# Side-chain changes in a minibinder against a Brevibacillus RNA polymerase sigma factor

The starting design is a 64-residue minibinder whose two helices lie against a largely helical RNA polymerase sigma factor from Brevibacillus, possibly a single domain of it.

Target sequence: MQENIEDLIRRAVQEKDQEAFRWLVQIHQGKIYMYCYRLFWNRQEAEDAVQEIFMKVYQRLGEYKPTASFSAWLYKIAYHHCLNELRRKQLMQKVKDIFFSRTEVAAVSAEEIVQDKVFSEPIAKILEKLTLEERNLLVMRIFDEKTFEEMGEIIGKRQETVKKRYERLRKKVRNMITESEEDLYAETYSLP

Starting design: MENKITPKQESAIKRLYANFMSGASKYIKRVLSKGGSSEKSKEKLRKAFFLIYFFQKIYKFAMS

Here is the predicted structure of the unmutated complex.
């Protein structure tokens, strides 16, 4: 029991125990998959990212120092990988491809297209206006429930800096929702 | 103190959330009524439930 994570790491590194490494992957891959999926919004891309992340973990596991949380060390690798992938993909594809494609108009009824847009568009608009760093802050804090201390370790910033960025992000999101809701009122609820 | 949610922001967020949840319910019902067991329908449902979960978390974040 006390030989859980740290003992598996020791065996994987010092004894080159492949089964110990497979257990490390099995224990953590679900959390890393969900982290990646919340950033990519695409099952195949999240699966590919998980595979690449754990290949990097395998290559770099000997660099892990027990003075830091293994979870934070693992997330640091995942964070940098996903951020690099999002930057690369952002140059090649539009954010709206994450939700429901508009290019499929000919394949669906007009009613379906209207309802799909109403359902997804407010969230897509919010996400389109967030930077990749801001999306990462949201995912780490509100989905993965990382502390500001852990997030600082992962991102390479002091926790007070992360906390201030998080508060600015909250204000930004509130303003975007307020502005978006006002636009819907102007378009949907015309006054006599 | 100056970081408090304003009544205008609170009302806007609540309305957007209510409208989103209503639209989500209608969308899910429509997908299920068209044979919700196909692989295409299952993928639509997975994305819809993820979108709902994501928005619920954003709602709590914005309101907190």
């Amino acid at each position: 029991m006390q030989e859980n994570i740290e003992d598996l790491i020791r065996r994987a590194v010092q004894e080159k125990d492949q089964e110990a490494f497979r257990w490390l992957v099995q224990i953590h891959q679900g959390k890393i998959y969900m982290y990646c999926y919340r950033l990519f919004w695409n099952r195949q891309e999240a699966e590919d990212a998980v595979q690449e992340i754990f290949m990097k973990v395998y290559q770099r596991l000997g660099e892990y120092k027990p003075t830091a949380s293994f979870s934070a060390w693992l997330y640091k690798i995942a964070y940098h990988h996903c951020l690099n992938e999002l930057r690369r993909k952002q140059l090649m594809q539009k954010v709206k491809d994450i939700f429901f494609s508009r290019t499929e108009v000919a394949a669906v009824s007009a009613e379906e297209i209207v309802q799909d847009k109403v359902f997804s568009e407010p969230i897509a608009k919010i996400l389109e206006k967030l930077t990749l760093e801001e999306r990462n802050l949201l995912v780490m804090r509100i989905f993965d429930e990382k502390t500001f201390e852990e997030m600082g370790e992962i991102i390479g910033k002091r926790q007070e800096t992360v906390k201030k960025r998080y508060e600015r992000l909250r204000k930004k999101v509130r303003n975007m929702i307020t502005e978006s809701e006002e636009d819907l009122y102007a378009e949907t609820y015309s006054l006599p | 103190m100056e970081n408090k949610i304003t009544p205008k922001q609170e009302s806007a967020i609540k309305r957007l959330y209510a409208n989103f949840m209503s639209g989500a319910s209608k969308y899910i019902k429509r997908v299920l009524s068209k044979g919700g067991s196909s692989e295409k329908s299952k993928e639509k449902l997975r994305k819809a439930f993820f979108l709902i979960y994501f928005f619920q978390k954003i709602y709590k974040f914005a309101m907190s």

Binder helix 1 runs from target R174, T178 and E182 past F119 to E112. On helix 2, binder F50, L51 and F54 gather around target W41, while binder F61 sits among target L138, I142, Y166, L169, R170 and V173.

All structures and effects on binding are computed, not measured. Each trial alters the current lead, initially the starting design, and every changed residue belongs to the binder.

## Trial 1: I5D and A12H

This pair seems to diminish predicted affinity sharply. I5 rests on target R174, whereas aspartate finds no stable partner despite its complementary charge. H12 trades packing on target E181 for a hydrogen bond to the T178 backbone, and binder K8 loses its salt bridge to target E182.

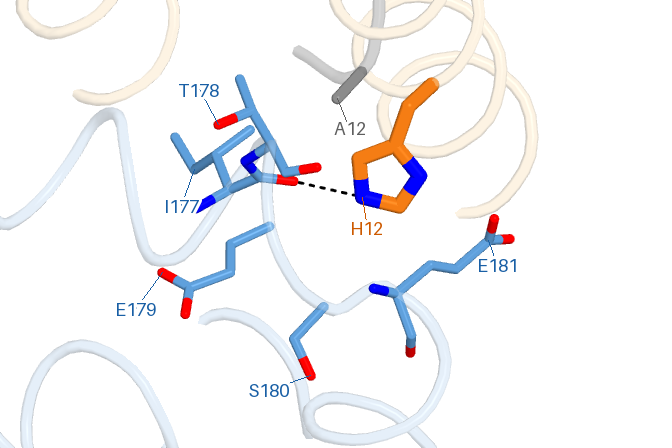
A12H, with the old side chain gray, the new one orange, and target residues including T178 and E181 blue. The close-ups each come from a single predicted structure, whose polar contacts are dashed; a bond that most other predictions lack is treated as absent in the text.

## Trial 2: I13R, R30M and M63D

The prediction for this variant is a weaker binder. M30 still lies against target E112 and Q115 but cannot form arginine's salt bridges to E112 and D116, a plausible cost. R13 adds contact with target T178, and position 63 stays peripheral.

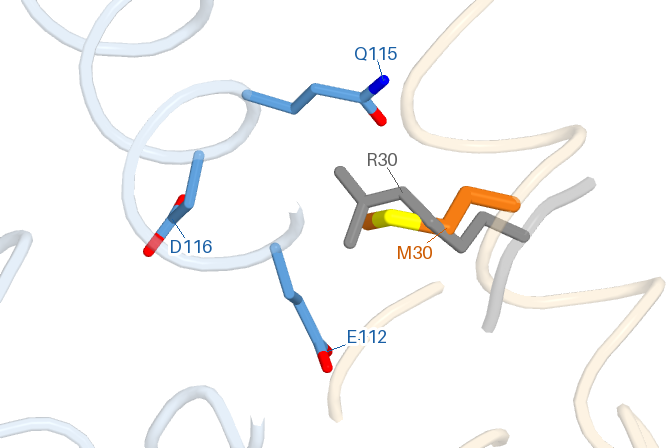
R30M beside target E112, Q115 and D116.

## Trial 3: Y27F, I52F and F54Y

What these changes do to modelled binding is essentially nothing. Y54 keeps its packing and hydrogen bonds to the backbone of target R38. F27 exchanges target D116 for F100, and F52 leaves target F119. Gains and losses may cancel.

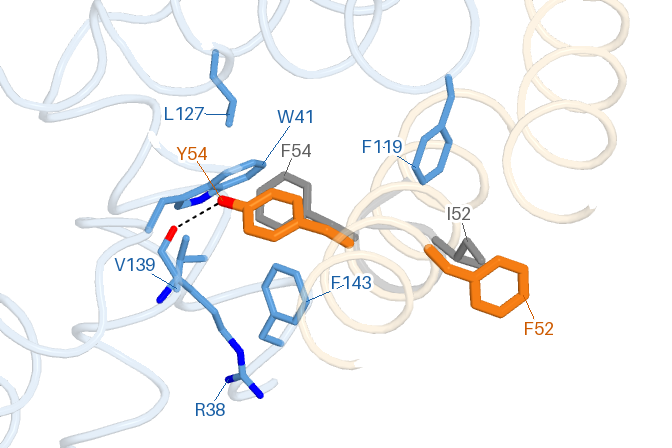
F54Y and I52F with target R38, W41, F119 and F143.

## Trial 4: Q9H, R46F and F61L

These changes appear to cut computed affinity severely. Leucine reaches only target Y166 and R170, suggesting that it underfills the hydrophobic pocket of F61. H9 also loses the hydrogen bond to target N175. F46 removes a like-charge pairing with target R43 and meets Y37, without rescuing the variant.

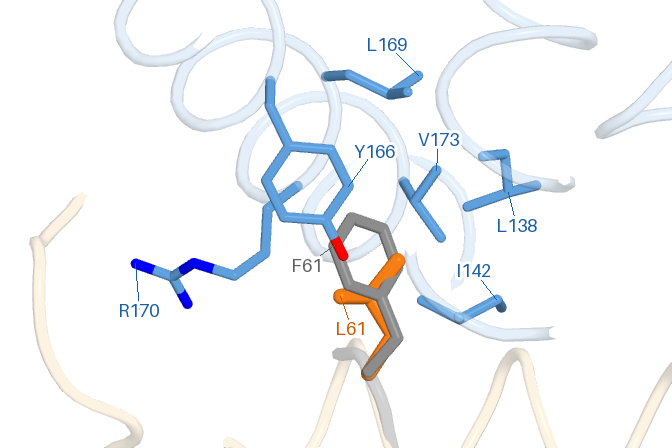
F61L among target L138, I142, Y166 and R170.

## Trial 5: Y53D and F55Y

This pair is predicted to be neutral. Y55 leans on target I123 as phenylalanine does, while D53 gives up most contact with target F143, so the ring at 53 appears dispensable.

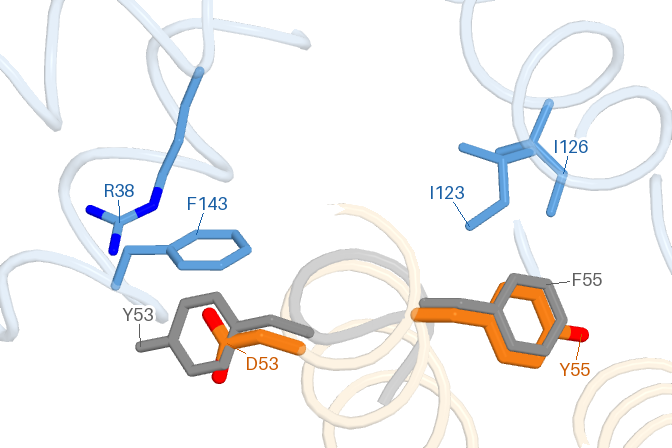
F55Y and Y53D near target I123 and F143.

## Trial 6: K8M, G23D and I58A

Relative to the current lead, this variant greatly reduces modelled binding. M8 loses the salt bridge to target E182, and binder R30 loses its bridge to target D116. Positions 23 and 58 only graze the target before and after, so the contacts do not fully explain the drop.

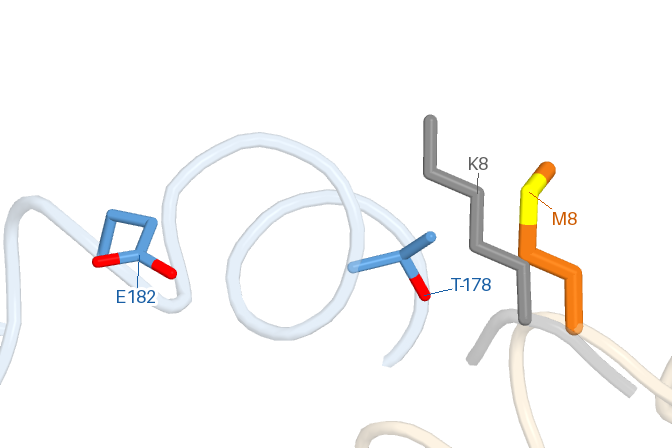
K8M beside target T178 and E182.

## Trial 7: K8H and A48M

These changes seem to leave predicted affinity intact. H8 replaces the salt bridge to target E182 with a hydrogen bond, suggesting that a polar contact can suffice. Position 48 shifts from target F119 to F100.

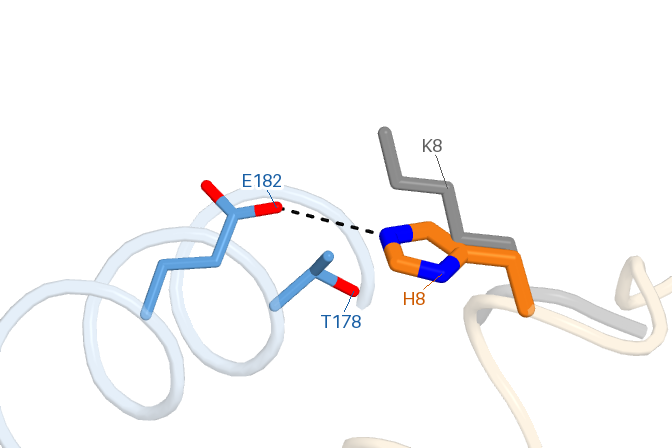
K8H beside target T178 and E182.

## Trial 8: L51I, F61T and S64V

A much weaker binder is expected from this combination. Small, polar T61 touches only target R170, probably leaving the pocket largely empty. I51 also loses target I123, and V64 can hydrogen bond only through its backbone.

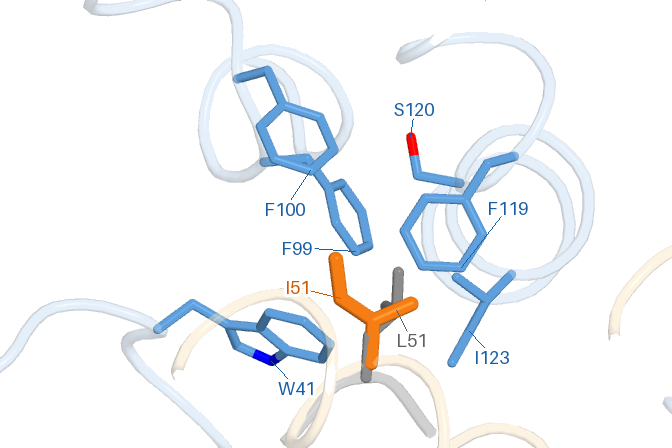
L51I among target W41, F99, F119 and I123.

## Trial 9: I5V and F61Y

The computed effect of this pair is to reduce binding. V5 stays against target R174. Y61 keeps most pocket contacts and adds hydrogen bonds to the backbone of target Y166 and R170, but loses V173. Its hydroxyl may fit poorly in this mostly nonpolar site.

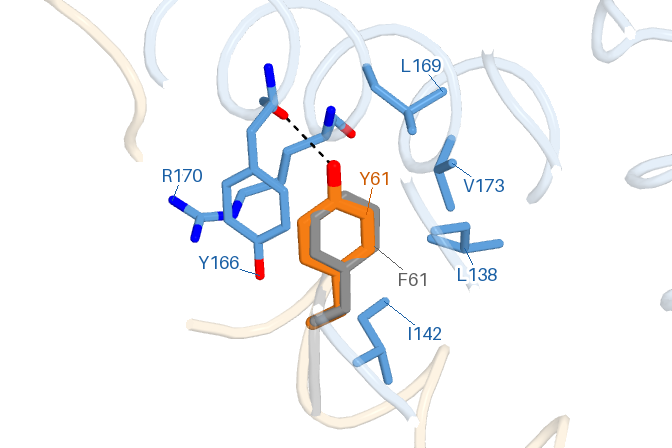
F61Y among target Y166, R170 and V173.

## Trial 10: L51V, F54L and F61K

These changes seem to diminish predicted affinity drastically. The binder cannot be placed reliably, so its new contacts are unknown. Shrinking side chains beside target W41 while putting a charge into the hydrophobic pocket plausibly undermines both sites.

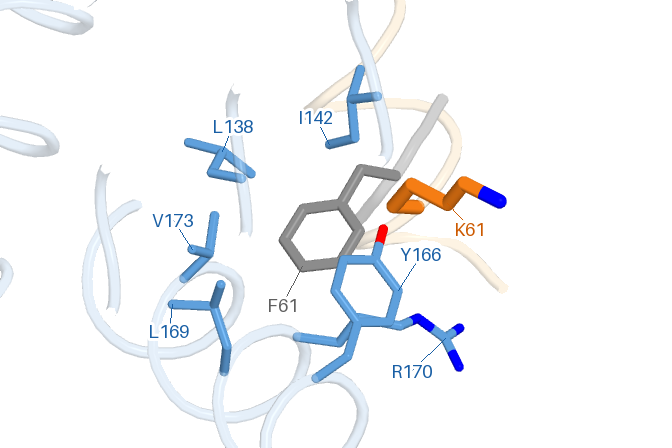
F61K with target L138, I142, Y166 and V173.

## Trial 11: R15Y and I52F

This variant is predicted to be a worse binder. Y15 lies against target E181 and L184 but forfeits the E181 salt bridge, and F52 again leaves target F119. Since I52F is tolerated in trial 3, albeit with other changes, the lost charge pair is the likelier cause.

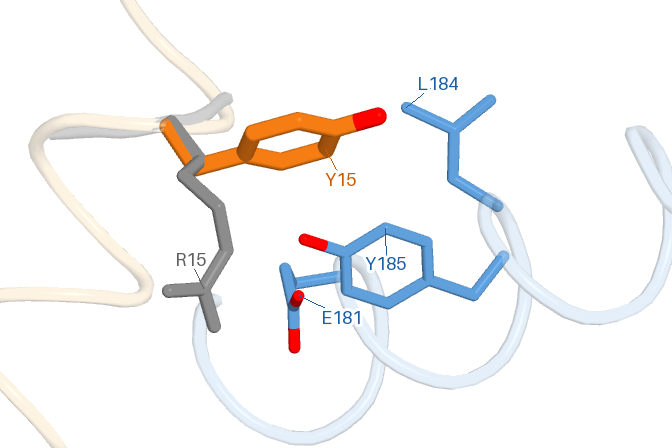
R15Y beside target E181, L184 and Y185.

## Trial 12: I5Q, F50V and F54Q

What this combination does to modelled binding is weaken it greatly. V50 loses hold of target Y37, R38 and W41, and polar Q54 no longer reaches target L127. Q5 retains target R174, which points to lost hydrophobic packing on helix 2.

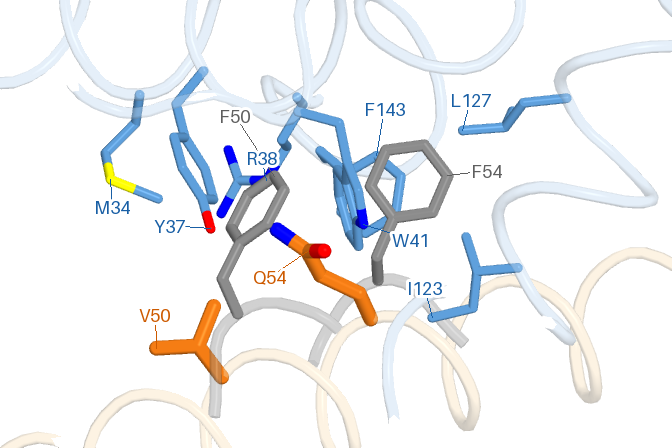
F54Q and F50V with target Y37, R38, W41 and L127.

## Trial 13: Y27N and F61M

This pair appears to lower computed affinity. Methionine preserves much of the pocket packing but misses target L169, perhaps an imperfect substitute for a rigid ring. N27 keeps target F119 and hydrogen bonds to D116, though its smaller surface may also cost something.

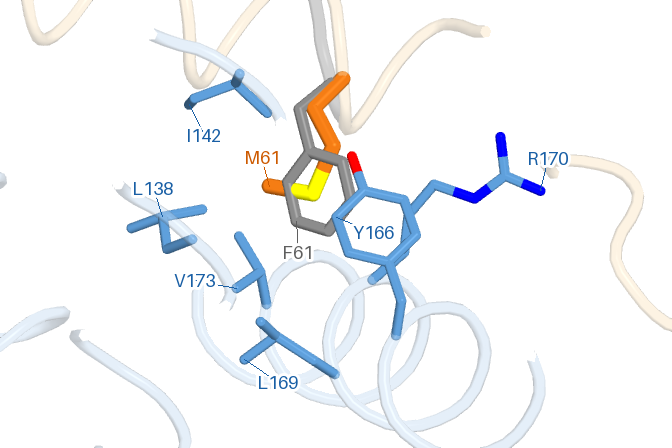
F61M among target L138, I142, Y166 and L169.

## Trial 14: F50I and S64E

The prediction here is a better binder, and both changes enter the current lead. E64 turns a hydrogen bond with target R170 into a salt bridge. I50 keeps target Y37 and W41 and exchanges R38 for M34. Either the charge pairing or the repacking could account for the gain.

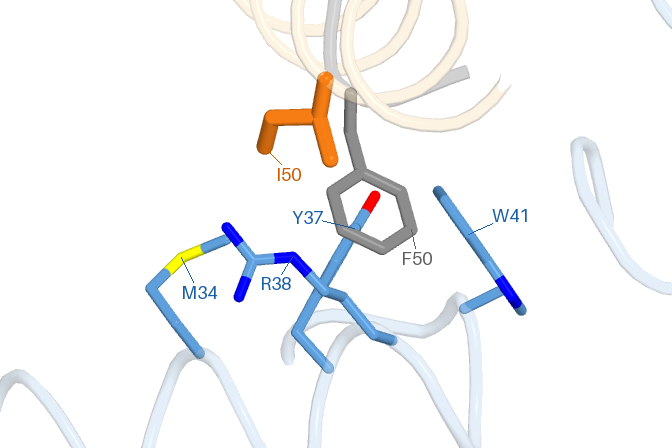
F50I among target M34, Y37, R38 and W41.

## Trial 15: Y27F and A48F

Relative to the new lead, this pair reduces predicted binding. In that lead, Y27 hydrogen bonds to target D116 and touches F100, Q115 and F119; lacking the hydroxyl, F27 retains only F119. F48 adds target F99. Y27F is tolerated in trial 3, so either its cost depends on context or the bulk at 48 contributes.

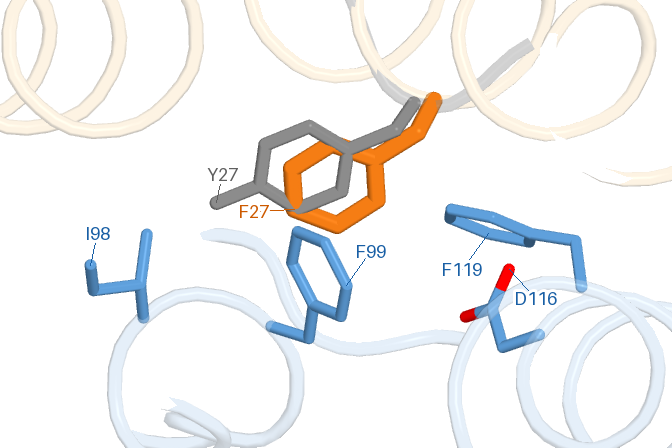
Y27F near target D116 and F119, with the old binder laid onto the new pose.

## Trial 16: K47W, F54W and F55M

These changes seem to enhance predicted affinity, and all are carried forward. W47 gives up lysine's salt bridge to target E104 and settles against Y37, W41, I98 and F99. W54 keeps its neighbours and reaches target V139, while M55 stays on target I123. The larger rings probably cover this hydrophobic surface more fully, though no change is tested alone.

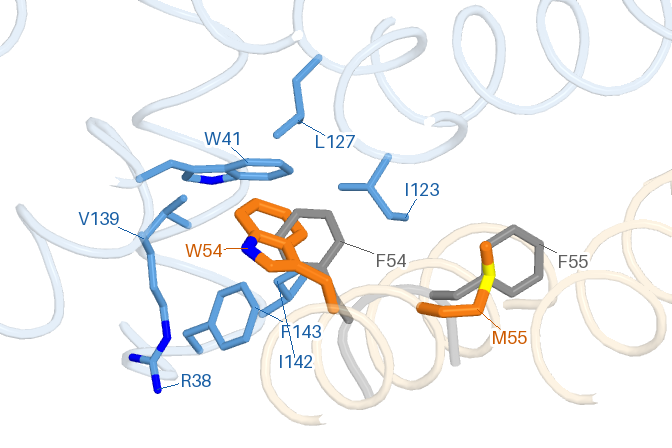
F54W and F55M among target W41, I123, V139 and F143.

## Trial 17: Q9M and K26Q

This pair is computed to be neutral and is not retained. M9 stays against target R174 without the hydrogen bond to N175, which therefore seems dispensable. Position 26 only brushes target Q115 in either form.

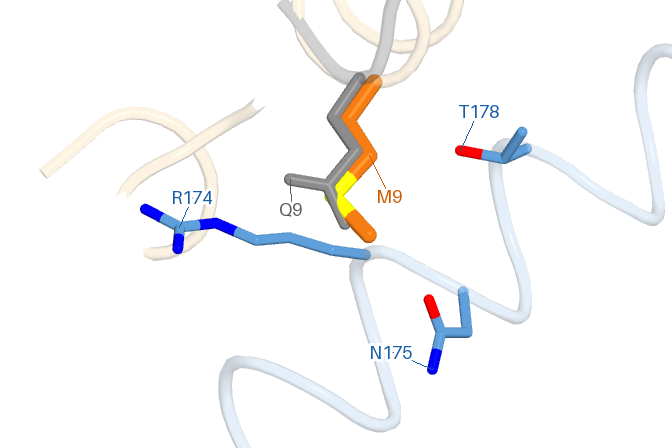
Q9M beside target R174, N175 and T178.

## Trial 18: Q9L, A12R and R30I

The modelled effect of this variant is to weaken binding. L9 keeps target R174 and R12 adds target E181. I30 loses the salt bridge to target D116 and puts a nonpolar group against acidic E111 and E112, a possible penalty that echoes trial 2.

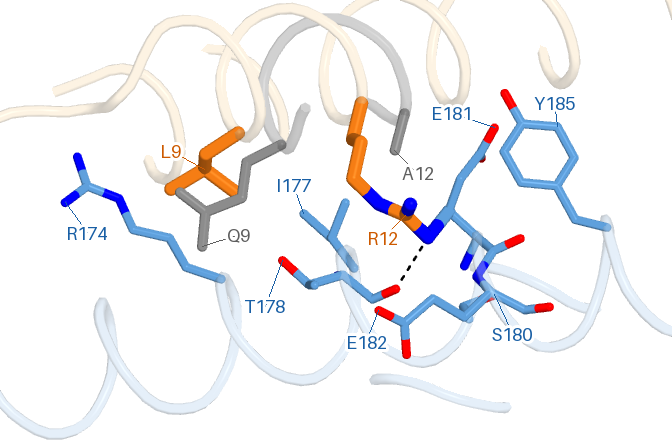
A12R and Q9L near target R174, T178 and E181.

## The design with K47W, F50I, F54W, F55M and S64E

The best design comes from trial 16. It is predicted to bind far better than the start, with a confidently modelled interface.

Final sequence: MENKITPKQESAIKRLYANFMSGASKYIKRVLSKGGSSEKSKEKLRWAFILIYWMQKIYKFAME

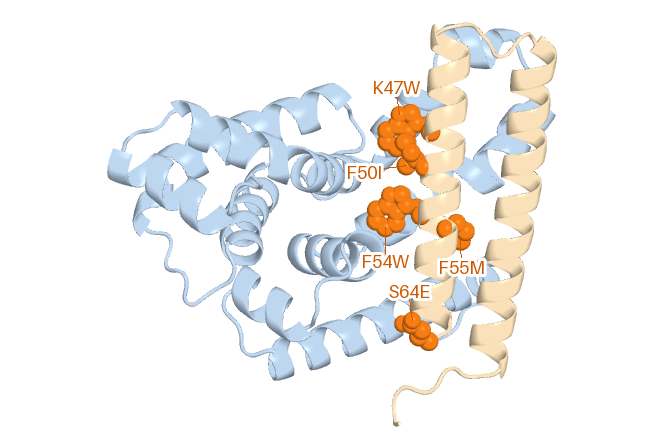
The final complex, with the target pale blue, the binder pale orange and side chains that differ from the start as orange spheres.

The predictions favor a hydrophobic helix 2 supported by charge pairs, although each preference is inferred from grouped changes. Binder position 61 does best as phenylalanine in the pocket around target I142 and Y166. Variants with tyrosine or methionine fall behind, and those with leucine, threonine or lysine fall much further. Around target W41, the favored binder set is tryptophan at 47 and 54, isoleucine at 50 and leucine at 51, while 53 and 55 are more permissive.

Elsewhere, the predictions favor binder Y27 against target F119, arginines at binder 15 and 30 facing target E181 and D116, and glutamate at binder 64 facing target R170. They disfavor shrinking the hydrophobic anchors until they lose contact, making them polar or charged, and removing the arginines that meet the target's acidic patches.